Researcher: The target is ribosomal protein L11 methyltransferase from a termite gut metagenome: MNYLEFTFHTIPSTEIIHDVLSAVLGEVGFDSFMEHECGIKGYIPKEAFNKEAMEEALRDFPLDDVRISYIWQEAEDKDWNEEWEKNRQ

The starting antibody Fv, numbered sequentially along each chain, is: VH: DVQLVESGGGLVQPGGSRKLSCAASGFTISSYDMHWVRQAPEMGLEWVAYIYRAGGYQYYGDTVKGRFTISRDNPKNTLFLQMTSLRSEDTAMYYCARELPGSRLYIDGMAYWGQGTSVTVSS VL: NIMLTQSPSSLAVSAGERVTMSCKSTQSLYLDSDGKSVLAWYQQKPGQSPKLLIYWGSTRASGVPDRFTGSGSGTDFTLTINSVQPEDLAVYYCHQIFYPFTFGGGTKLEIK

Modelled complex:
């Protein structure tokens, strides 16, 4: 399955903001997340990605005074289940 | 008529300190993300520091992290760069810059720049 | 950190010629499927402060002449000046606008 990898940066960068961001992204089809400096990485299957839905959800982000920026790329082919099991430990 | 005017530069010895000012007019500084960017003589541009419009969140370039502090005085509409432990490689023209009116989603460019203030670190 | 490499470091052309210059990123700067990227271009004339030309990879800032065109996406970006004017003598910098806001080394444009 082909994934898109998004790197999100938030200002401010707090655990609460990252948790809310993960929840918001989950509603639009992201299915896994990793901690990242000053933000999070999020993963979504290519066929599930809807740019308009994601951007609307981010524009309507439920916390005020939060700046969210992101970049993305196609994720490398690898065993995502194995990678996620490693990061949980 | 957005204007940014830097001041406070000059000659300073290595290990010294200096506080730069950027007086803003034509807009309210607490409504915009702002930056300091520097340029050493005959060199390219280097991003130095960033301050978030809504609060006291700041980020720094790796070469100045731990030595420089960006801050502002909202009543005076003035941005600052406090520099400490200065080194010869900090010799540069220092610019303050304001981003375009940004959305929370997209980062825009730095459309407004001051004229710069020169800092020379020399023994 | 995302590194930007500009080429050439300098070039000289005659007025009226078409000029292209390159900016390459170590990571994809792709913002969305419509080709926007978190990349900006700045012009710095001798003795002056930088001036924003292009943001989002290809969007001209207000007041920038249409001879300036930003193109490319992903990791490869180009600034094109379609018919160079004498006042275009400057150093041109690319700048990635995703934290931590790095600049390229610059391309110096001279007019013969």
């Amino acid at each position: 399955m082909n994934y898109l990898e998004f790197t999100f940066h938030t200002i401010p960068s707090t655990e609460i903001i990252h948790d809310v961001l993960s929840a918001v992204l989950g509603e639009v089809g992201f299915d896994s997340f990793m901690e990242h400096e000053c933000g999070i990485k999020g993963y979504i299957p290519k066929e599930a990605f809807n740019k308009e839905a994601m951007e609307e959800a981010l524009r309507d982000f439920p916390l005020d005074d939060v700046r969210i920026s992101y970049i993305w790329q196609e994720a490398e082919d690898k065993d995502w289940n194995e990678e996620w099991e490693k990061n949980r430990q | 008529d957005v204007q940014l005017v830097e001041s406070g530069g000059g000659l300073v010895q290595p290990g010294g300190s200096r506080k730069l000012s950027c007086a803003a007019s034509g807009f309210t500084i607490s409504s915009y993300d702002m930056h300091w960017v520097r340029q050493a003589p005959e060199m390219g541009l280097e991003w130095v520091a960033y301050i978030y419009r809504a609060g006291g969140y700041q980020y720094y370039g790796d070469t100045v992290k731990g030595r420089f502090t960006i801050s502002r005085d909202n009543p005076k509409n003035t941005l600052f760069l406090q520099m400490t432990s200065l080194r010869s490689e900090d010799t540069a023209m220092y610019y303050c810059a304001r981003e375009l009116p940004g959305s929370r989603l997209y980062i825009d460019g730095m459309a407004y720049w001051g004229q710069g203030t020169s800092v020379t670190v020399s023994s | 950190n995302i590194m930007l490499t500009q080429s050439p470091s300098s070039l000289a052309v005659s007025a009226g010629e078409r000029v292209t210059m390159s900016c390459k990123s170590t990571q994809s700067l792709y913002l969305d499927s419509d080709g926007k990227s978190v990349l900006a271009w700045y012009q710095q004339k001798p003795g002056q402060s930088p001036k924003l030309l292009i943001y989002w990879g290809s969007t001209r800032a207000s007041g920038v002449p249409d001879r300036f065109t930003g193109s490319g996406s992903g990791t490869d970006f180009t600034l094109t000046i379609n018919s160079v004017q004498p006042e275009d003598l400057a150093v041109y910098y690319c700048h990635q606008i995703f934290y931590p806001f790095t600049f390229g080394g610059g391309t110096k444009l001279e007019i013969k």

Modeller: All structures and outcomes here are computed predictions, untested by experiment.

Researcher: Heavy-chain Leu105 rests against target Glu55 and Leu58, and light-chain Tyr30 against target Trp72. Is binding diminished with isoleucine in place of Leu105 and arginine in place of Tyr30?

Modeller: No, predicted binding is about the same, so the starting design remains the current lead. Both positions keep their partners. Added hydrogen bonds to the target backbone, at Trp72 and Arg59, bring no evident benefit.

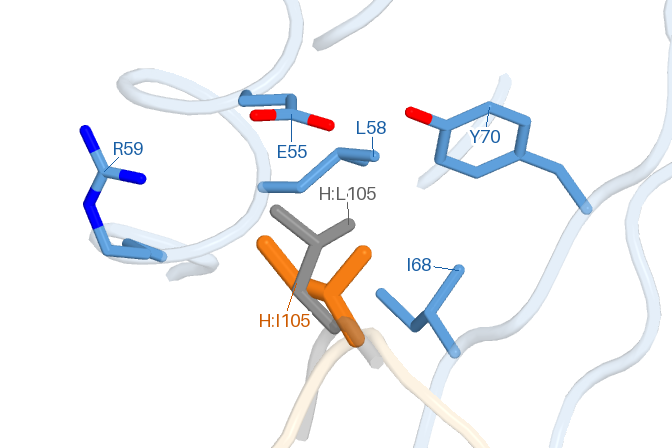
Isoleucine (orange) in place of heavy-chain Leu105 (gray), with target Glu55, Leu58 and Arg59 in blue. Only one of the repeated predictions is pictured each time, with dashes for its possible hydrogen bonds; the text follows the consensus of the predictions, so the two can differ.

Researcher: Does arginine in place of light-chain Tyr30 alone, beside target Trp72, compromise recognition?

Modeller: No, modelled recognition is essentially unaffected, and the lead stands. Arginine lies against Trp72 and adds a backbone hydrogen bond, so either residue apparently serves.

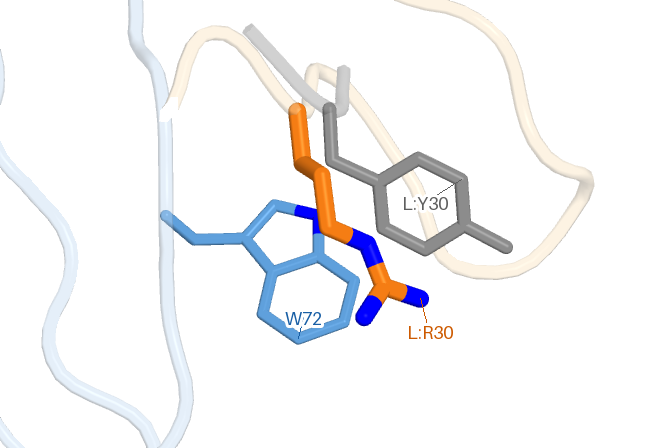
Arginine in place of light-chain Tyr30, with target Trp72.

Researcher: The next mutant combines both earlier mutations with leucine in place of heavy-chain Ala54, which lacks steady contact, and valine in place of light-chain Asp32, which touches target Lys51. Could you help me understand the effect?

Modeller: Predicted recognition improves, and all four mutations carry forward. Leu54 reaches target Asp65. Val32 nestles among target Phe6, Phe49, Lys51, Met54, Glu55 and Tyr70, with a backbone hydrogen bond to Tyr70. This largely hydrophobic patch probably suits valine better than aspartate, though its contribution is not isolated.

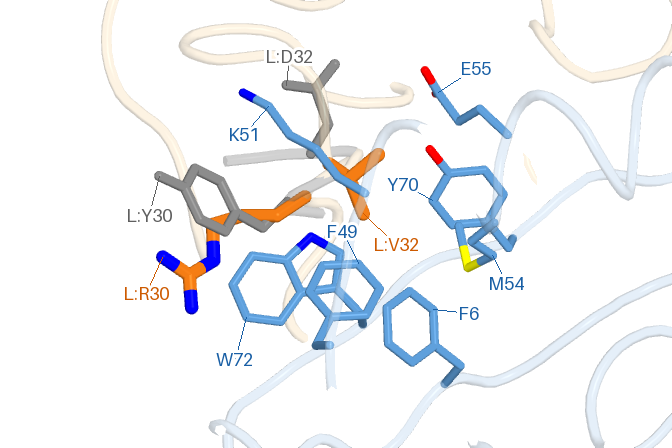
Valine and arginine in place of light-chain Asp32 and Tyr30, with target Phe6, Phe49, Met54, Tyr70 and Trp72.

Researcher: Light-chain Ser33 grazes target Glu55, and light-chain Val38 grazes target Tyr70 and Ile71. Can a mutant with proline and isoleucine in their respective places out-bind the current lead?

Modeller: No, it is predicted to fall short. Pro33 meets target Lys51 and Ile38 meets Ile71, but light-chain Ser28 and Leu31 lose hydrogen bonds to target Trp72, suggesting a shifted loop.

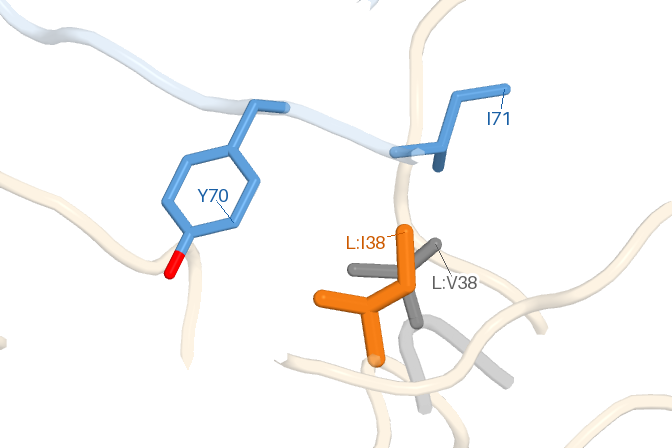
Isoleucine in place of light-chain Val38, with target Tyr70 and Ile71.

Researcher: Take phenylalanine in place of heavy-chain Ile107, which contacts target Arg67 and Ser69, and serine in place of heavy-chain Asp108, which has no steady partner. Add glycine in place of light-chain Val32, in the hydrophobic patch, and alanine in place of light-chain Tyr99, against target His9 and Cys38. Is binding diminished?

Modeller: Yes, predicted binding is diminished. Phe107 adds target Ile11 and Ser108 brushes Arg67, but Ala99 loses Cys38, and Gly32 trades the patch for a backbone hydrogen bond to target Trp72. Lost packing may outweigh the gains.

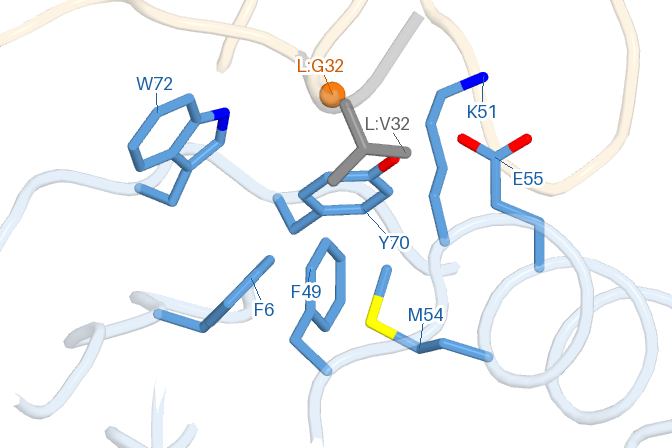
Glycine in place of light-chain Val32, with target Phe6, Phe49, Met54 and Trp72.

Researcher: Heavy-chain Tyr52 touches target Ile11 and Pro12 and hydrogen-bonds to Asp65's backbone; heavy-chain Ile105 touches target Glu55, Leu58 and Arg59. Do arginine in place of Tyr52 and methionine in place of Ile105 compromise recognition?

Modeller: Yes, modelled recognition is compromised. Arg52 forms a salt bridge with Asp65 but approaches target Arg67, which may repel it. Met105 loses Arg59, and heavy-chain Leu54 loses Asp65.

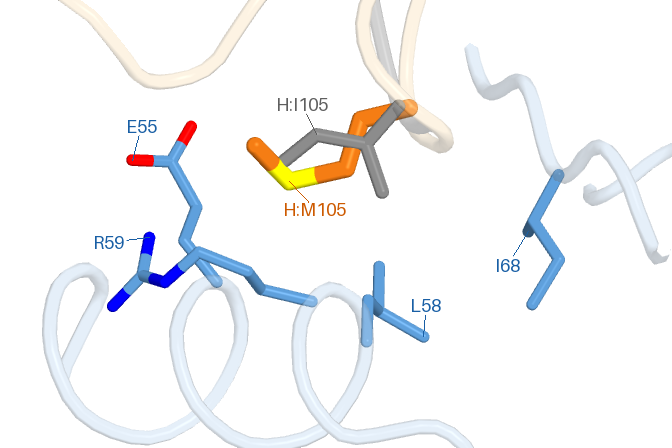
Methionine in place of heavy-chain Ile105, with target Glu55, Leu58 and Arg59.

Researcher: Heavy-chain Tyr59 lies against target His9, Ile11 and Cys38, hydrogen-bonding to His9 and Thr10's backbone. What happens with threonine in its place, plus lysine in place of light-chain Val38, which skims target Tyr70 and Ile71?

Modeller: Predicted recognition suffers greatly, with no reliable pose to inspect. Losing the ring's contacts or introducing charge beside hydrophobic residues could be responsible.

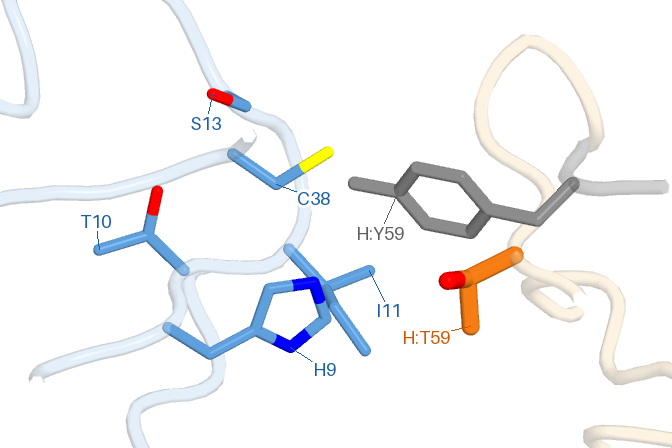
Threonine in place of heavy-chain Tyr59, with target His9, Thr10, Ile11 and Cys38.

Researcher: Consider threonine in place of heavy-chain Ile105, against the target's Glu55–Arg59 helical stretch, and arginine in place of light-chain Asp34, salt-bridged to target Lys51. Can this mutant out-bind the current lead?

Modeller: No, it is predicted to fall far short, and its placement is uncertain. The reversed charge may repel Lys51, while threonine offers less hydrophobic surface.

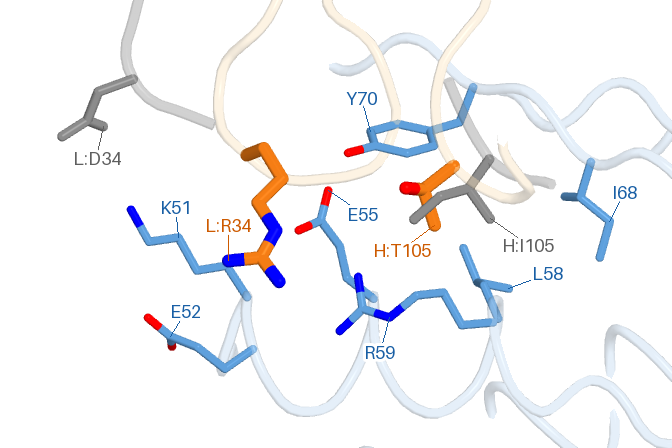
Threonine in place of heavy-chain Ile105 and arginine in place of light-chain Asp34, overlaid on the earlier pose, with target Lys51, Glu55 and Leu58.

Researcher: Next comes glutamate in place of heavy-chain Asp33, salt-bridged to target Arg67, and lysine in place of heavy-chain Tyr57, against target Ile11, Pro12 and Ser13. Add isoleucine and glycine in place of light-chain Leu29 and Ser33, which graze target Ile71 and Glu55 respectively. Is binding diminished?

Modeller: Yes, predicted binding drops sharply. No dependable pose emerges, so disturbed charge pairing around Arg67 is only one possibility.

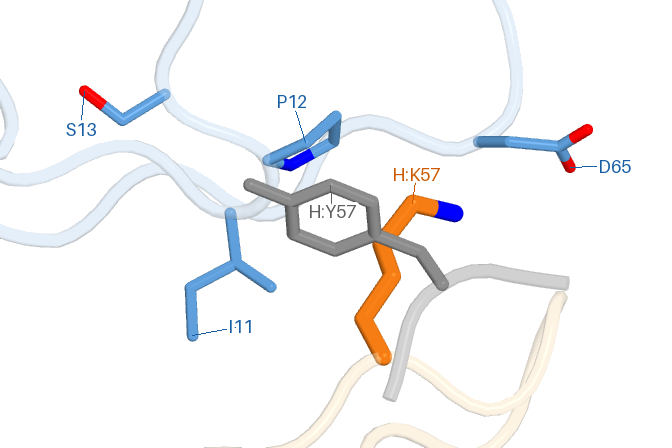
Lysine in place of heavy-chain Tyr57, with target Ile11, Pro12 and Ser13.

Researcher: Does glutamate in place of that same heavy-chain Tyr57 compromise recognition, alongside leucine in place of light-chain Tyr99, which contacts target His9 and Cys38?

Modeller: No, modelled recognition improves, making this the current lead. Glu57 retains target Ile11 and Pro12, and Leu99 settles against Ile11. That hydrophobic pairing may help, but either mutation could account for the gain.

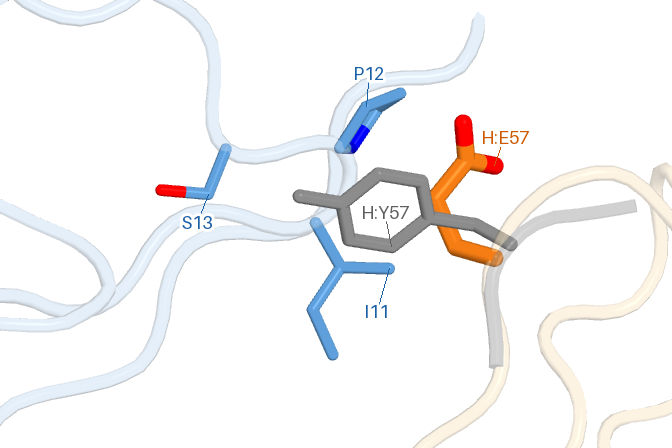
Glutamate in place of heavy-chain Tyr57, with target Ile11, Pro12 and Ser13.

Researcher: I wonder about asparagines in place of heavy-chain Leu54, against target Asp65, and heavy-chain Ile105, against target Glu55 and Leu58. They come with proline in place of light-chain Arg30, bonded to target Trp72, and isoleucine in place of light-chain Val38, brushing target Tyr70 and Ile71.

Modeller: Predicted recognition suffers. The asparagines hydrogen-bond to target Asp65, Leu58 and Ile68, Pro30 covers target Tyr70 through Trp72, and Ile38 grazes Tyr70. However, heavy-chain Glu99 loses its salt bridge to target Arg67, and heavy-chain Arg104 exchanges target Arg59 and Val66 for Asp64. That rearrangement may be costly.

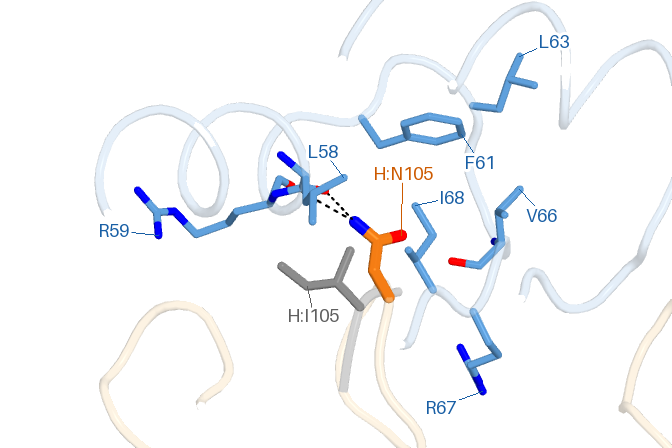
Asparagine in place of heavy-chain Ile105, with the earlier binder overlaid on the new pose, near target Leu58 and Ile68.

Researcher: Heavy-chain Ile107 touches target Arg67. Can a mutant with arginine in its place out-bind the current lead?

Modeller: Yes, it is predicted to, and it becomes the lead. Arg107 sits near the like-charged Arg67, so its own contacts do not explain this. The benefit may be indirect: heavy-chain Tyr59 gains target Cys38, and heavy-chain Arg104 hydrogen-bonds to target Leu58's backbone.

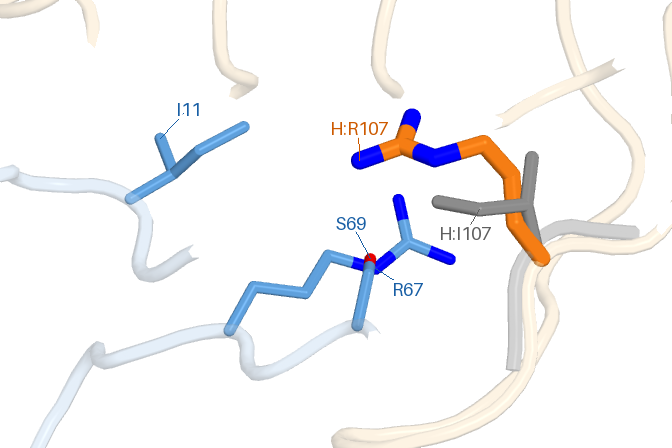
Arginine in place of heavy-chain Ile107, with target Ile11, Arg67 and Ser69.

Researcher: Heavy-chain Gly55 makes no lasting contact, while heavy-chain Ser103 has a backbone hydrogen bond to target Arg67. Is binding diminished with threonine in place of Gly55 and aspartate in place of Ser103?

Modeller: No, predicted binding is enhanced, and both are kept. Thr55 reaches target Pro12; Asp103 keeps the backbone bond and adds a salt bridge to target Arg59. Either could help, although neighbouring contacts also shift.

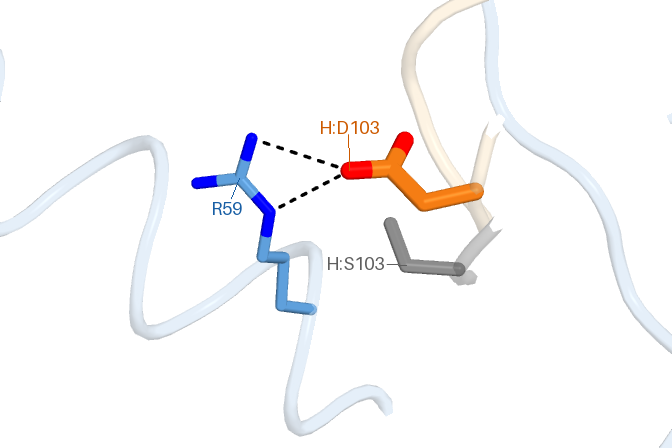
Aspartate in place of heavy-chain Ser103, with target Arg59.

Researcher: Heavy-chain Tyr106 leans on target Glu55 and Tyr70, hydrogen-bonding to Glu55 and, through its backbone, to target Arg67. Does phenylalanine in its place compromise recognition?

Modeller: Yes, modelled recognition is compromised. Only the backbone bond survives, suggesting that the hydroxyl holds the ring in position.

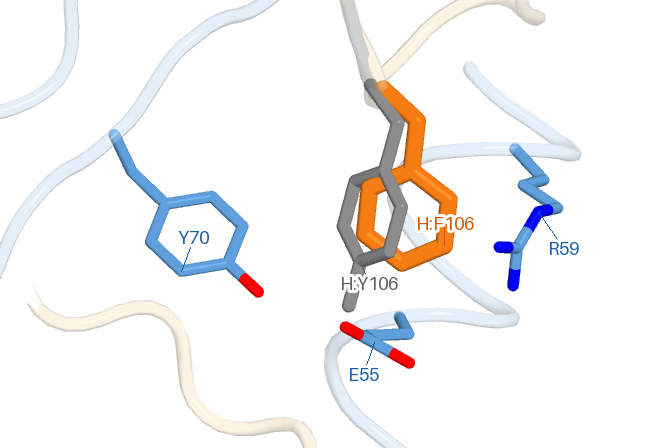
Phenylalanine in place of heavy-chain Tyr106, with target Glu55 and Tyr70.

Researcher: Now take aspartate in place of that Tyr106, and methionine in place of heavy-chain Tyr52, against target Ile11, Asp65 and Arg67. Add leucine in place of light-chain Ser28, bonded to target Trp72's backbone, and arginine in place of light-chain Leu99, which engages target His9 and Ile11. How does recognition respond?

Modeller: It is predicted to suffer badly, leaving no trustworthy pose. Losing two aromatic rings or placing an acid near target Glu55 may contribute.

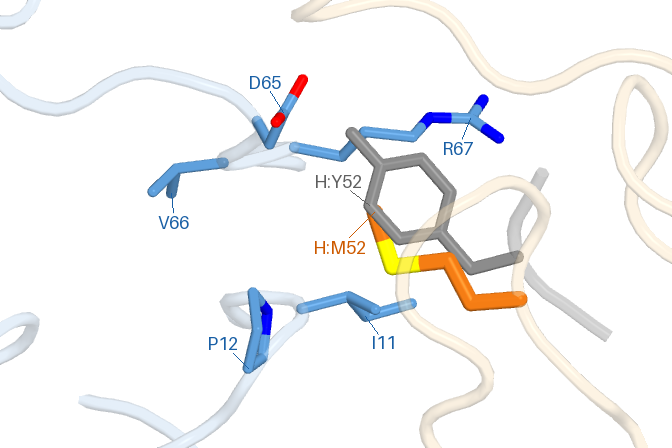
Methionine in place of heavy-chain Tyr52, with target Ile11, Asp65 and Arg67.

Researcher: Heavy-chain Arg104 lies against target Arg59 and Phe61 and hydrogen-bonds to the target backbone at Phe61, Leu63, Val66 and Ile68. Light-chain Leu31 touches target Tyr70 and bonds to Trp72. With methionine in place of each, can the mutant out-bind the current lead?

Modeller: No, predicted binding falls short. Met104 touches target Val66 and Arg67 but keeps only the Ile68 hydrogen bond, and Met31 loses Tyr70. Methionine's side chain cannot donate arginine's hydrogen bonds, which probably contributes.

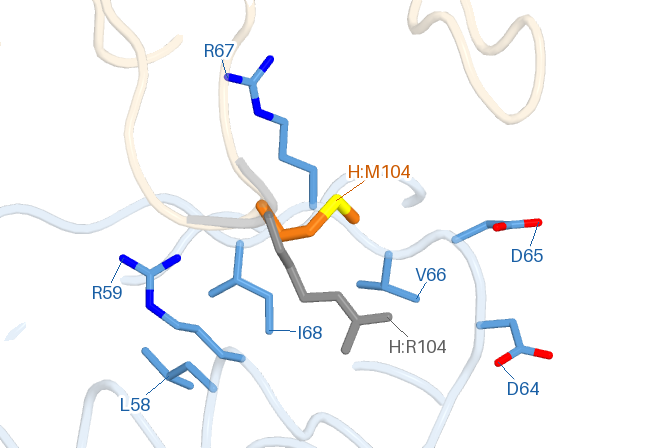
Methionine in place of heavy-chain Arg104, with target Arg59, Val66, Arg67 and Ile68.

Researcher: Which design is best overall?

Modeller: The lead that gains heavy-chain Thr55 and Asp103, predicted to bind far better than the start: VH: DVQLVESGGGLVQPGGSRKLSCAASGFTISSYDMHWVRQAPEMGLEWVAYIYRLTGEQYYGDTVKGRFTISRDNPKNTLFLQMTSLRSEDTAMYYCARELPGDRIYRDGMAYWGQGTSVTVSS VL: NIMLTQSPSSLAVSAGERVTMSCKSTQSLRLVSDGKSVLAWYQQKPGQSPKLLIYWGSTRASGVPDRFTGSGSGTDFTLTINSVQPEDLAVYYCHQIFLPFTFGGGTKLEIK

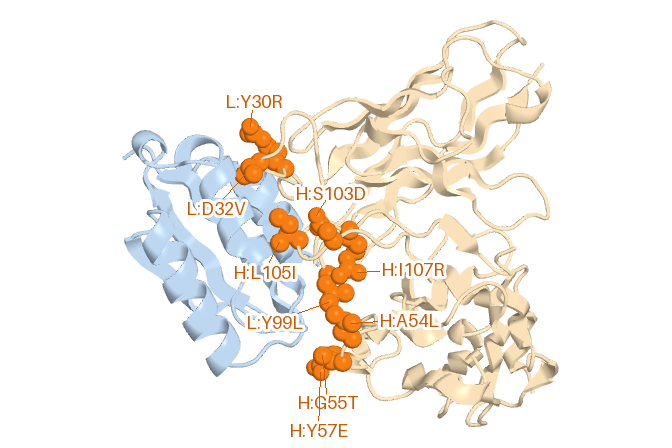
The final complex, with the target pale blue, the binder pale orange and mutated side chains as orange spheres.

Researcher: What does this target want from a binder?

Modeller: In the light chain, the predictions favor a compact hydrophobic residue at 32 for the patch around target Phe49, an acid at 34 facing target Lys51, and hydrogen bonds to target Trp72. Light-chain Phe98 and Leu99 supply hydrophobic cover for the target's strands.

In the heavy chain, they favor Asp33 and Glu99 around target Arg67, Asp103 facing target Arg59, Arg104 bonding to the target backbone, and Tyr106's hydroxyl at target Glu55. Heavy-chain tyrosines 50, 52 and 59 surround target Ile11, position 105 accepts leucine or isoleucine, and arginine is favored at 107 for unclear reasons.

They disfavor removing that hydroxyl and, less certainly because those mutations come in groups, stripping away hydrophobic packing, reversing paired charges or replacing heavy-chain Arg104.